User: The target is a Nudix hydrolase domain-containing protein from Pseudomonas.

Target sequence: MSGKERRYKARATIICLRSGKVLLVRKKGGKWNFPGGTVEAGEQPVQAAARELEEETRLRCLGLLQLCSVEVGNIVHHVFTTQFDDYTEAVADNEIVACKWVRREQLDGTALTANATALMLRRLPALCAG

Starting antibody Fv, numbered sequentially along each chain: VH: QVQLKESGPGLVAPSQSLSITCTVSGFSITNAYFHWVRQPPGKGLEWLGMMWPGGVTLYNSALKSRLSISKDNSKSQVFLKMNSLQTDDTAMYYCASYYWDGSILLAYWGQGTSVTVSS VL: DIVMTQSPSSLAMSVGQKVTMNCKSSQSVLIEFLGINFLAWYQQKPGQSPKLLIYFASIRASGVPDRFIGSGSGTDFTLTISSVEAEDLADYFCQQTLKSPYTFGGGTKVEIK

This is the structural model for those sequences.
Amino acid sequence: MSGKERRYKARATIICLRSGKVLLVRKKGGKWNFPGGTVEAGEQPVQAAARELEEETRLRCLGLLQLCSVEVGNIVHHVFTTQFDDYTEAVADNEIVACKWVRREQLDGTALTANATALMLRRLPALCAG
Amino acid sequence: QVQLKESGPGLVAPSQSLSITCTVSGFSITNAYFHWVRQPPGKGLEWLGMMWPGGVTLYNSALKSRLSISKDNSKSQVFLKMNSLQTDDTAMYYCASYYWDGSILLAYWGQGTSVTVSS
Amino acid sequence: DIVMTQSPSSLAMSVGQKVTMNCKSSQSVLIEFLGINFLAWYQQKPGQSPKLLIYFASIRASGVPDRFIGSGSGTDFTLTISSVEAEDLADYFCQQTLKSPYTFGGGTKVEIK
Repeated sequence: MSGKERRYKARATIICLRSGKVLLVRKKGGKWNFPGGTVEAGEQPVQAAARELEEETRLRCLGLLQLCSVEVGNIVHHVFTTQFDDYTEAVADNEIVACKWVRREQLDGTALTANATALMLRRLPALCAG
Repeated sequence: QVQLKESGPGLVAPSQSLSITCTVSGFSITNAYFHWVRQPPGKGLEWLGMMWPGGVTLYNSALKSRLSISKDNSKSQVFLKMNSLQTDDTAMYYCASYYWDGSILLAYWGQGTSVTVSS
Repeated sequence: DIVMTQSPSSLAMSVGQKVTMNCKSSQSVLIEFLGINFLAWYQQKPGQSPKLLIYFASIRASGVPDRFIGSGSGTDFTLTISSVEAEDLADYFCQQTLKSPYTFGGGTKVEIK
């Protein structure tokens, strides 16, 4: 793993589960997305996932399971999932202005980023299963 | 080459505490997560608990009052402590680590260490 | 807790025969949002530690031969060995990985005649 290819942006995305709901976050003026962000130099994707989750929502890593790694354009997306108990609440922090837990049927009425839309379509299992 | 090896006391008296060390080689444990699983002789598997990459723990609720999982990153060791042992805690004890290599899930299990609880 | 029930408890087969074993969970382990079943299968050969065979109900772990096939969804799952080999003598366990405690089934013992 050397040369210019190692400098492509990689992102970690966390699909946080709570009793059949998924966590969404939103930046000021933006659409809803999953928690996540850029994998920094010297950092493994699982480390980035845990760090970004805590920075954006104050939620601590509770064991991350990777669902897949996919290339979209010049970005590699590492997608993780984690489970929280029913009493868990996220606190919007850093650049995030809002957090919410939504059920699948609520997504049609939710303004999602293009990235979140792609991940939330019924094709997600095929993409994540590889 | 990844290797997990459990080391424990073998024989423990009832009501005493159990301490097992899982020594890891072949990768850094700082960013890994670990599970502890036990298996009574001739029986099935029981999940005891886990530790997430950030060091947060989760325990089997039936046992959580007696369990503690910790680690020492500098020694590449993960620890299980169990208090108030009884004879039905006799089992083979395993540590296991899981991580993703791209889209492939890798799982590594130690060989296990036998613990007998007897007077 | 999610209770995992396996059947049969044991079976014996000749080399080349198809082996089928079942795992049933007391609650769904499917996250419909993701389309993913949080169910794993393990092989434990005599005197050895468990080895991961299948995760997400149907995805073979690295190095696992094609003859091991996981299927099912929701609460009902099947592990199939399409043509059993002598080396497949083992206990087989399912485990749900959706909700703590991440419980295992009681196992199916596969013997080779």

Advisor: All structures and binding outcomes here are computational predictions, not measurements.

User: How do heavy-chain P53W and light-chain F33E, F56Y and Y102L affect the thermodynamic favourability of binding?

Advisor: It is predicted to go down. In the parent sequence, light-chain Phe33 sits among target Ile15, Val22, Leu107 and Met120, where a charged glutamate plausibly fits poorly. This variant has no reliable pose, so the cause is uncertain.

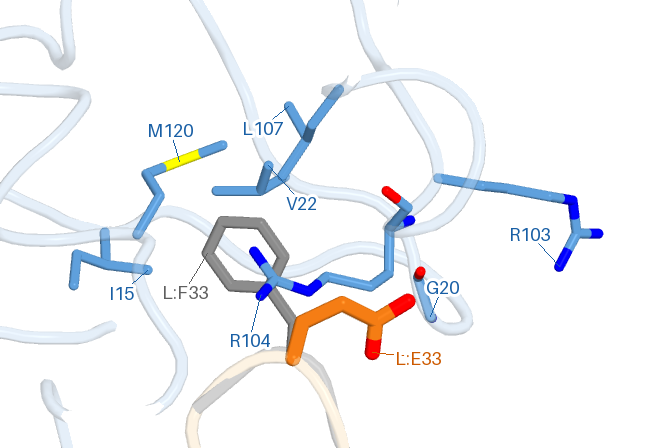
Light-chain F33E overlaid on the parent pose, with the old side chain gray, the new one orange and target residues, including Ile15, Val22 and Leu107, blue. Each close-up shows one of several predicted models, with close polar atoms joined by dashes; the text goes by what most predictions agree on, which may be fewer bonds.

User: True or false: heavy-chain W52N and W100F with light-chain L34V weaken binding.

Advisor: True, predicted binding weakens. In the parent, heavy-chain Trp52 lies against target Leu62 and Gly63, heavy-chain Trp100 against Gln66 and Leu67, and light-chain Leu34 against Ile15, Leu17 and Leu67. Some packing may be lost, but the variant cannot be placed confidently enough to say where.

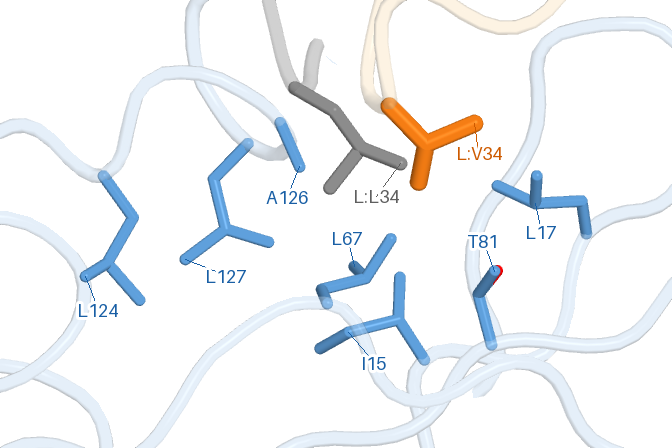
Light-chain L34V with target Ile15, Leu17 and Leu67.

User: Briefly, what is the expected effect of heavy-chain W52Q and W100K with light-chain I31L and L34F?

Advisor: They are expected to diminish binding. No dependable pose emerges. Polar replacements for both tryptophans probably suit the target's leucines poorly, though the light-chain mutations also reshape side chains that meet target Leu17.

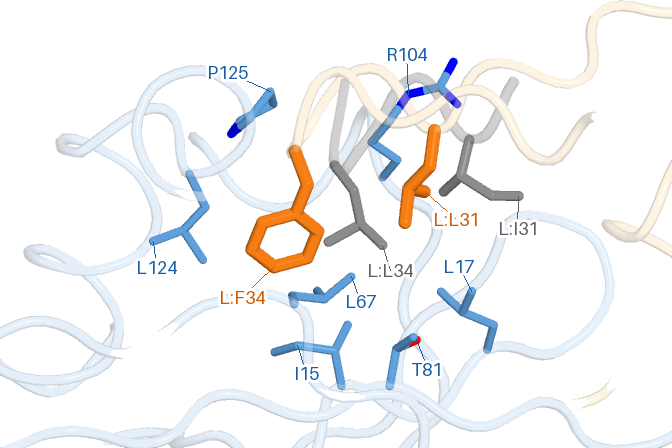
Light-chain L34F and I31L with target Ile15, Leu17 and Leu67.

User: Do heavy-chain W100F and light-chain Y55W undermine what the parent sequence already does well?

Advisor: No, they build on it with a large predicted gain, and this variant becomes the parent sequence. In CDR-H3, Phe100 gives up tryptophan's hydrogen bond to the target Gln66 backbone but packs along Gln66, Leu67 and now Cys68. Light-chain framework Trp55 grazes target Leu67 and Cys128, whereas tyrosine made no consistent contact. Heavy-chain Tyr33 also gains packing on target Gln66. The smaller ring at position 100 may seat better, but neither mutation is tested alone.

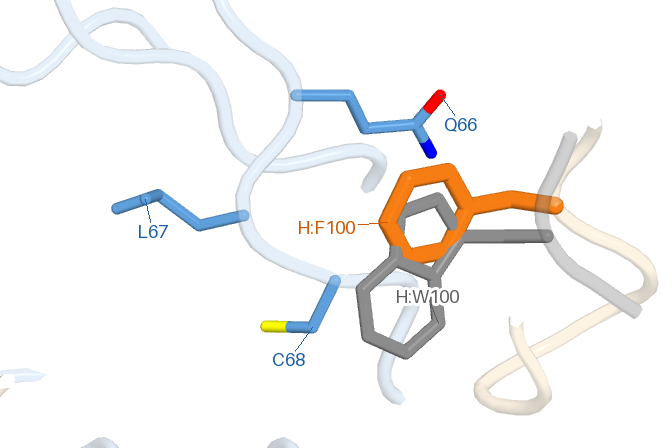
Heavy-chain W100F, with the old binder overlaid on the new pose, beside target Gln66, Leu67 and Cys68.

User: How does binding favourability respond to heavy-chain Y33I and G102L with light-chain F33E and W55L?

Advisor: It falls sharply in the prediction. The variant loses the heavy-chain Tyr33 ring that rests on target Gln66 and again puts a charge at light-chain position 33, which faces a largely hydrophobic patch. Both could hurt, although no trustworthy pose is available to confirm it.

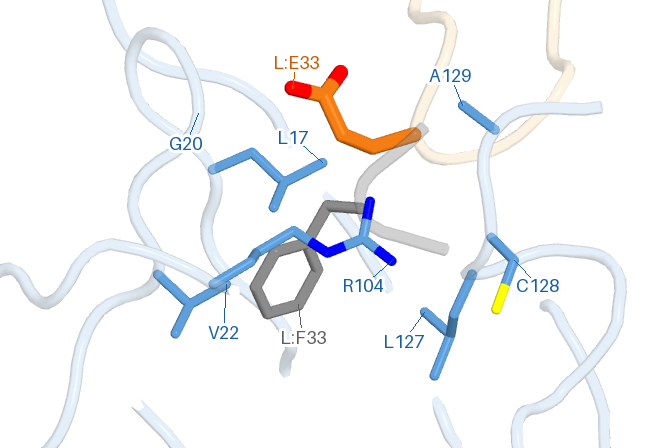
Light-chain F33E with target Leu17, Val22 and Arg104.

User: True or false: heavy-chain F100Y with light-chain F33V and G35N makes a weaker binder.

Advisor: True, it is predicted to be far weaker, and its placement is unresolved. Tyrosine adds a hydroxyl to the ring lying along target Gln66 to Cys68, valine may be too short for the patch around target Val22, and asparagine adds polarity beside target Pro125. Their effects cannot be separated.

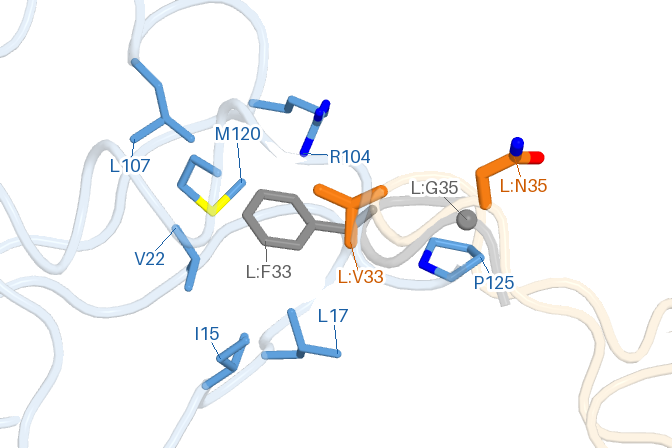
Light-chain F33V and G35N overlaid on the parent pose, with target Val22, Arg104 and Pro125.

User: In short, what should heavy-chain P53Y with light-chain L34F and L98F do to binding?

Advisor: They are expected to diminish it. Heavy-chain Tyr53 keeps proline's contact with target Val46, adds Gln44 and Pro45, and hydrogen-bonds to Gln66. Light-chain Phe34 meets the same residues as leucine did, and light-chain position 98 still has no stable contact. However, heavy-chain Trp52 loses its packing on target Gly63 and its bond to the Leu64 backbone, while light-chain Phe38 loses target Leu67. The added bulk may displace these neighbours.

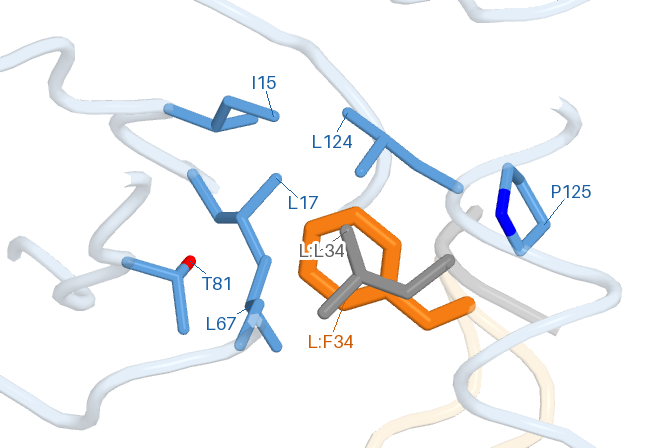
Light-chain L34F with target Ile15, Leu17, Leu67 and Thr81.

User: Does combining heavy-chain W52F with light-chain G35F, I36L and W55R undermine the parent sequence?

Advisor: No, predicted binding improves greatly, and all these mutations carry forward. In CDR-L1, Gly35 only brushed target Pro125, whereas Phe35 packs against Arg104, Leu121, Arg122 and Pro125, plausibly filling unused space. Light-chain Leu36 keeps target Pro125 and adds Leu67, and light-chain Arg55 replaces a glancing contact with a hydrogen bond to the Leu67 backbone. Heavy-chain Phe52 cannot make tryptophan's hydrogen bond but packs on target Gly63 and Leu64. The credit belongs to the set.

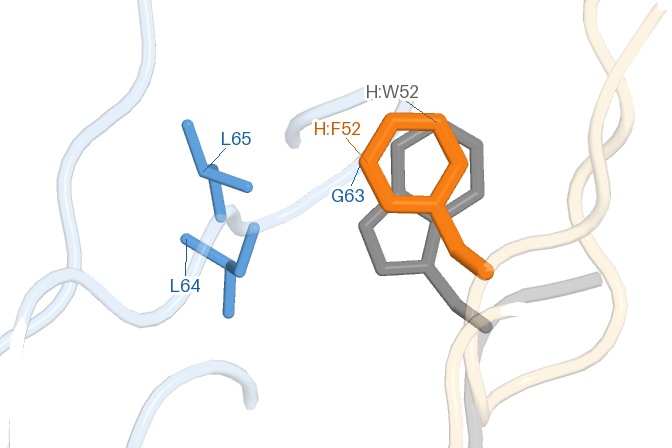
Heavy-chain W52F with target Gly63, Leu64 and Leu65.

User: What happens to binding favourability with heavy-chain F52H and G102Y?

Advisor: The computed favourability drops steeply. Histidine is more polar than the phenylalanine covering target Gly63 and Leu64, and tyrosine may crowd the spot where heavy-chain Gly102 skims target Ser69. Without a credible pose, both remain inferences.

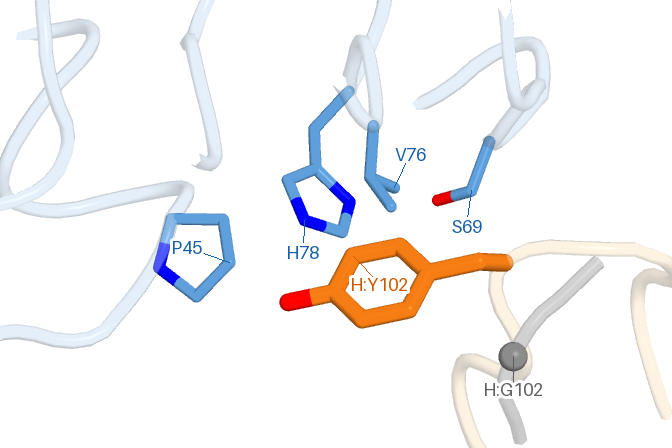
Heavy-chain G102Y overlaid on the parent pose, with target Ser69, Val76 and His78.

User: True or false: light-chain L34V, F35V and L36Y weaken binding.

Advisor: True, modelled binding is much weaker. In the parent, these CDR-L1 residues cover a hydrophobic surface including target Ile15, Leu17, Leu67, Leu121 and Pro125. The valines may leave gaps and the tyrosine may be too large, but the new contacts are unknown.

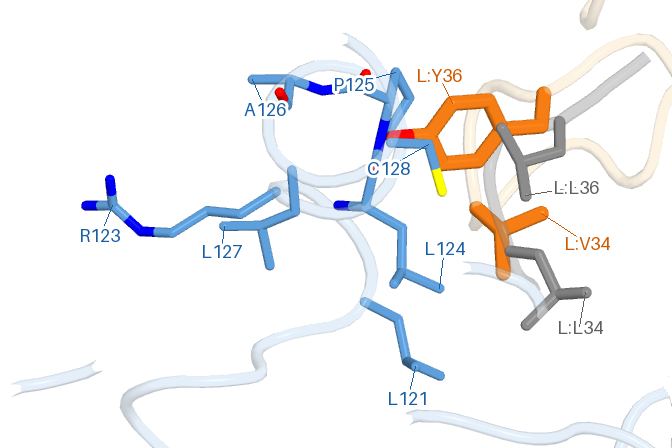
Light-chain L34V and L36Y overlaid on the parent pose, with target Leu121, Leu124 and Pro125.

User: What is the expected effect of heavy-chain Y33H with light-chain F33W, F35L and I59D?

Advisor: They are expected to diminish binding greatly, with no settled pose. In the parent, heavy-chain Tyr33 hydrogen-bonds to the target backbone at Leu64 and Gln66, which histidine may not reach. Aspartate brings charge where light-chain Ile59 meets target Cys128 and Ala129, and resizing both CDR-L1 phenylalanines could also disturb packing.

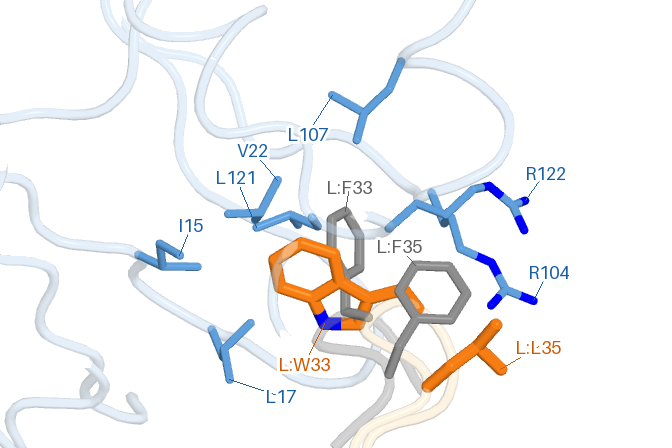
Light-chain F33W and F35L overlaid on the parent pose, with target Val22, Arg104 and Leu121.

User: Do heavy-chain F100N and light-chain F33L undermine the parent sequence's strengths?

Advisor: Yes, severely, according to the prediction. Small, polar asparagine probably cannot replace the ring along target Gln66, Leu67 and Cys68, while leucine shrinks light-chain position 33 but keeps it hydrophobic. The pose is too uncertain to show what is lost.

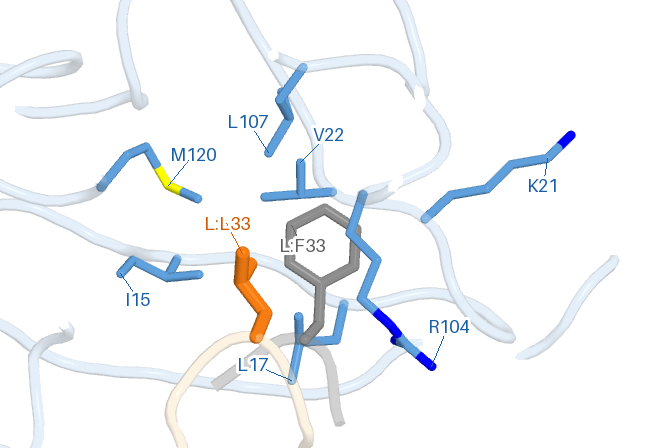
Light-chain F33L with target Leu17, Val22 and Arg104.

User: How do light-chain F33N, L36E and L98V affect the favourability of binding?

Advisor: It is predicted to go far down. Asparagine and glutamate replace hydrophobic side chains facing target Leu17, Val22, Leu67 and Pro125, where burying polar groups is probably costly. Light-chain Leu98 only grazes target Gln83 in the parent. The variant's own contacts cannot be read reliably.

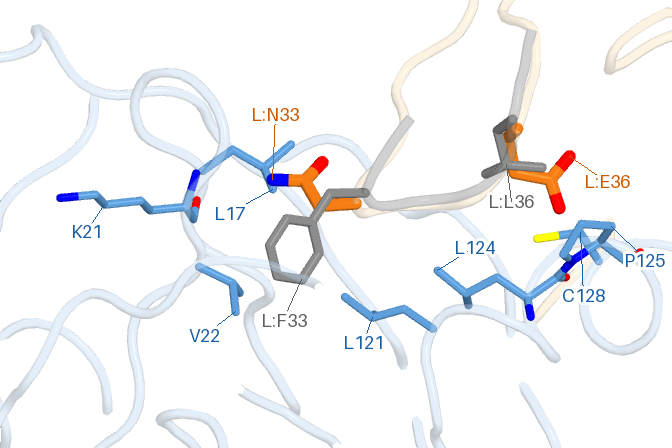
Light-chain F33N and L36E overlaid on the parent pose, with target Leu17, Val22 and Pro125.

User: True or false: heavy-chain L106R with light-chain F33L and I59L makes a weaker binder.

Advisor: False, it is predicted to bind more strongly and becomes the parent sequence. Light-chain Leu33 keeps target Leu17, Gly20, Lys21 and Arg104 but loses Val22, Arg103, Leu107 and Leu121. Light-chain Leu59 retains target Cys128 and Ala129, and heavy-chain position 106 has no lasting contact before or after. Elsewhere, light-chain Leu34 regains target Thr81, and light-chain Arg55 adds a hydrogen bond to the Cys128 backbone. These contacts only partly explain the gain. Since F33L is tolerated here, heavy-chain F100N is the likelier cause of their earlier joint loss.

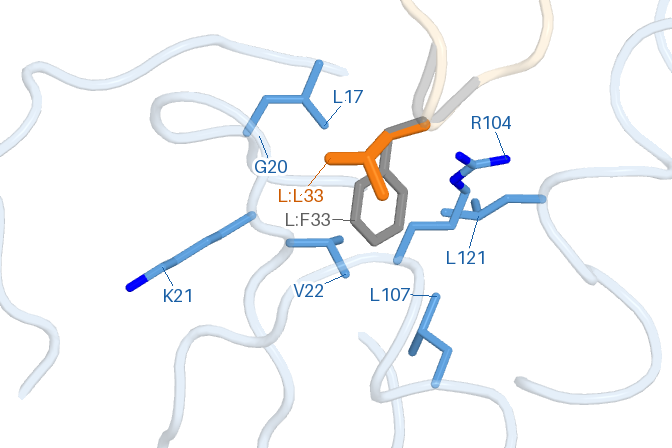
Light-chain F33L with target Leu17, Gly20, Lys21 and Arg104.

User: Which design is best overall?

Advisor: This latest variant, which has a confidently modelled interface and far better predicted binding than the start. It carries heavy-chain W52F, W100F and L106R, and light-chain F33L, G35F, I36L, Y55R and I59L.

Its sequence: VH: QVQLKESGPGLVAPSQSLSITCTVSGFSITNAYFHWVRQPPGKGLEWLGMMFPGGVTLYNSALKSRLSISKDNSKSQVFLKMNSLQTDDTAMYYCASYYFDGSILRAYWGQGTSVTVSS VL: DIVMTQSPSSLAMSVGQKVTMNCKSSQSVLIELLFLNFLAWYQQKPGQSPKLLIRFASLRASGVPDRFIGSGSGTDFTLTISSVEAEDLADYFCQQTLKSPYTFGGGTKVEIK

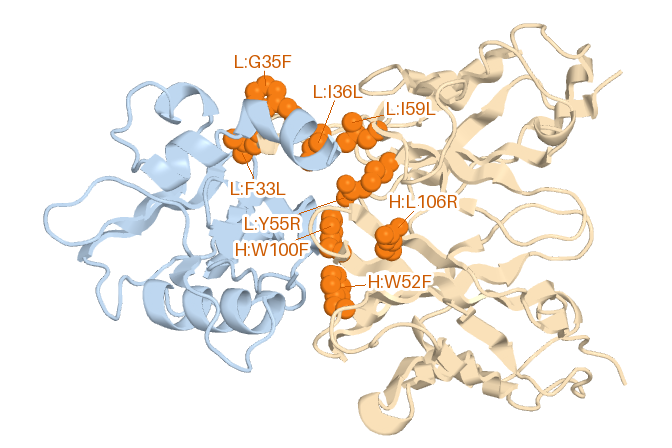
The final complex, with the target pale blue, the binder pale orange and side chains that differ from the start as orange spheres.

User: What does this target want from a binder?

Advisor: The predictions favour closely fitted hydrophobic side chains, supported by hydrogen bonds to the target backbone. On the heavy chain, that means Phe52 and Phe100 along target Gly63 to Cys68, with Tyr33 bonding to that stretch's backbone. On the light chain, it means leucines at 33, 34 and 36 and phenylalanine at 35, covering the target surface around Leu17, Leu67, Arg104 and Pro125. Light-chain Arg55 supplies backbone hydrogen bonds to target Leu67 and Cys128, and an aliphatic residue at light-chain 59 covers Cys128 and Ala129.

The predictions disfavour variants with polar or charged replacements at heavy-chain 52 and 100 or light-chain 33, 36 and 59. They also disfavour valine at light-chain 33 to 35, phenylalanine at light-chain 34, and added bulk at heavy-chain 53 and 102. Every variant combines mutations, so each of these preferences is an inference.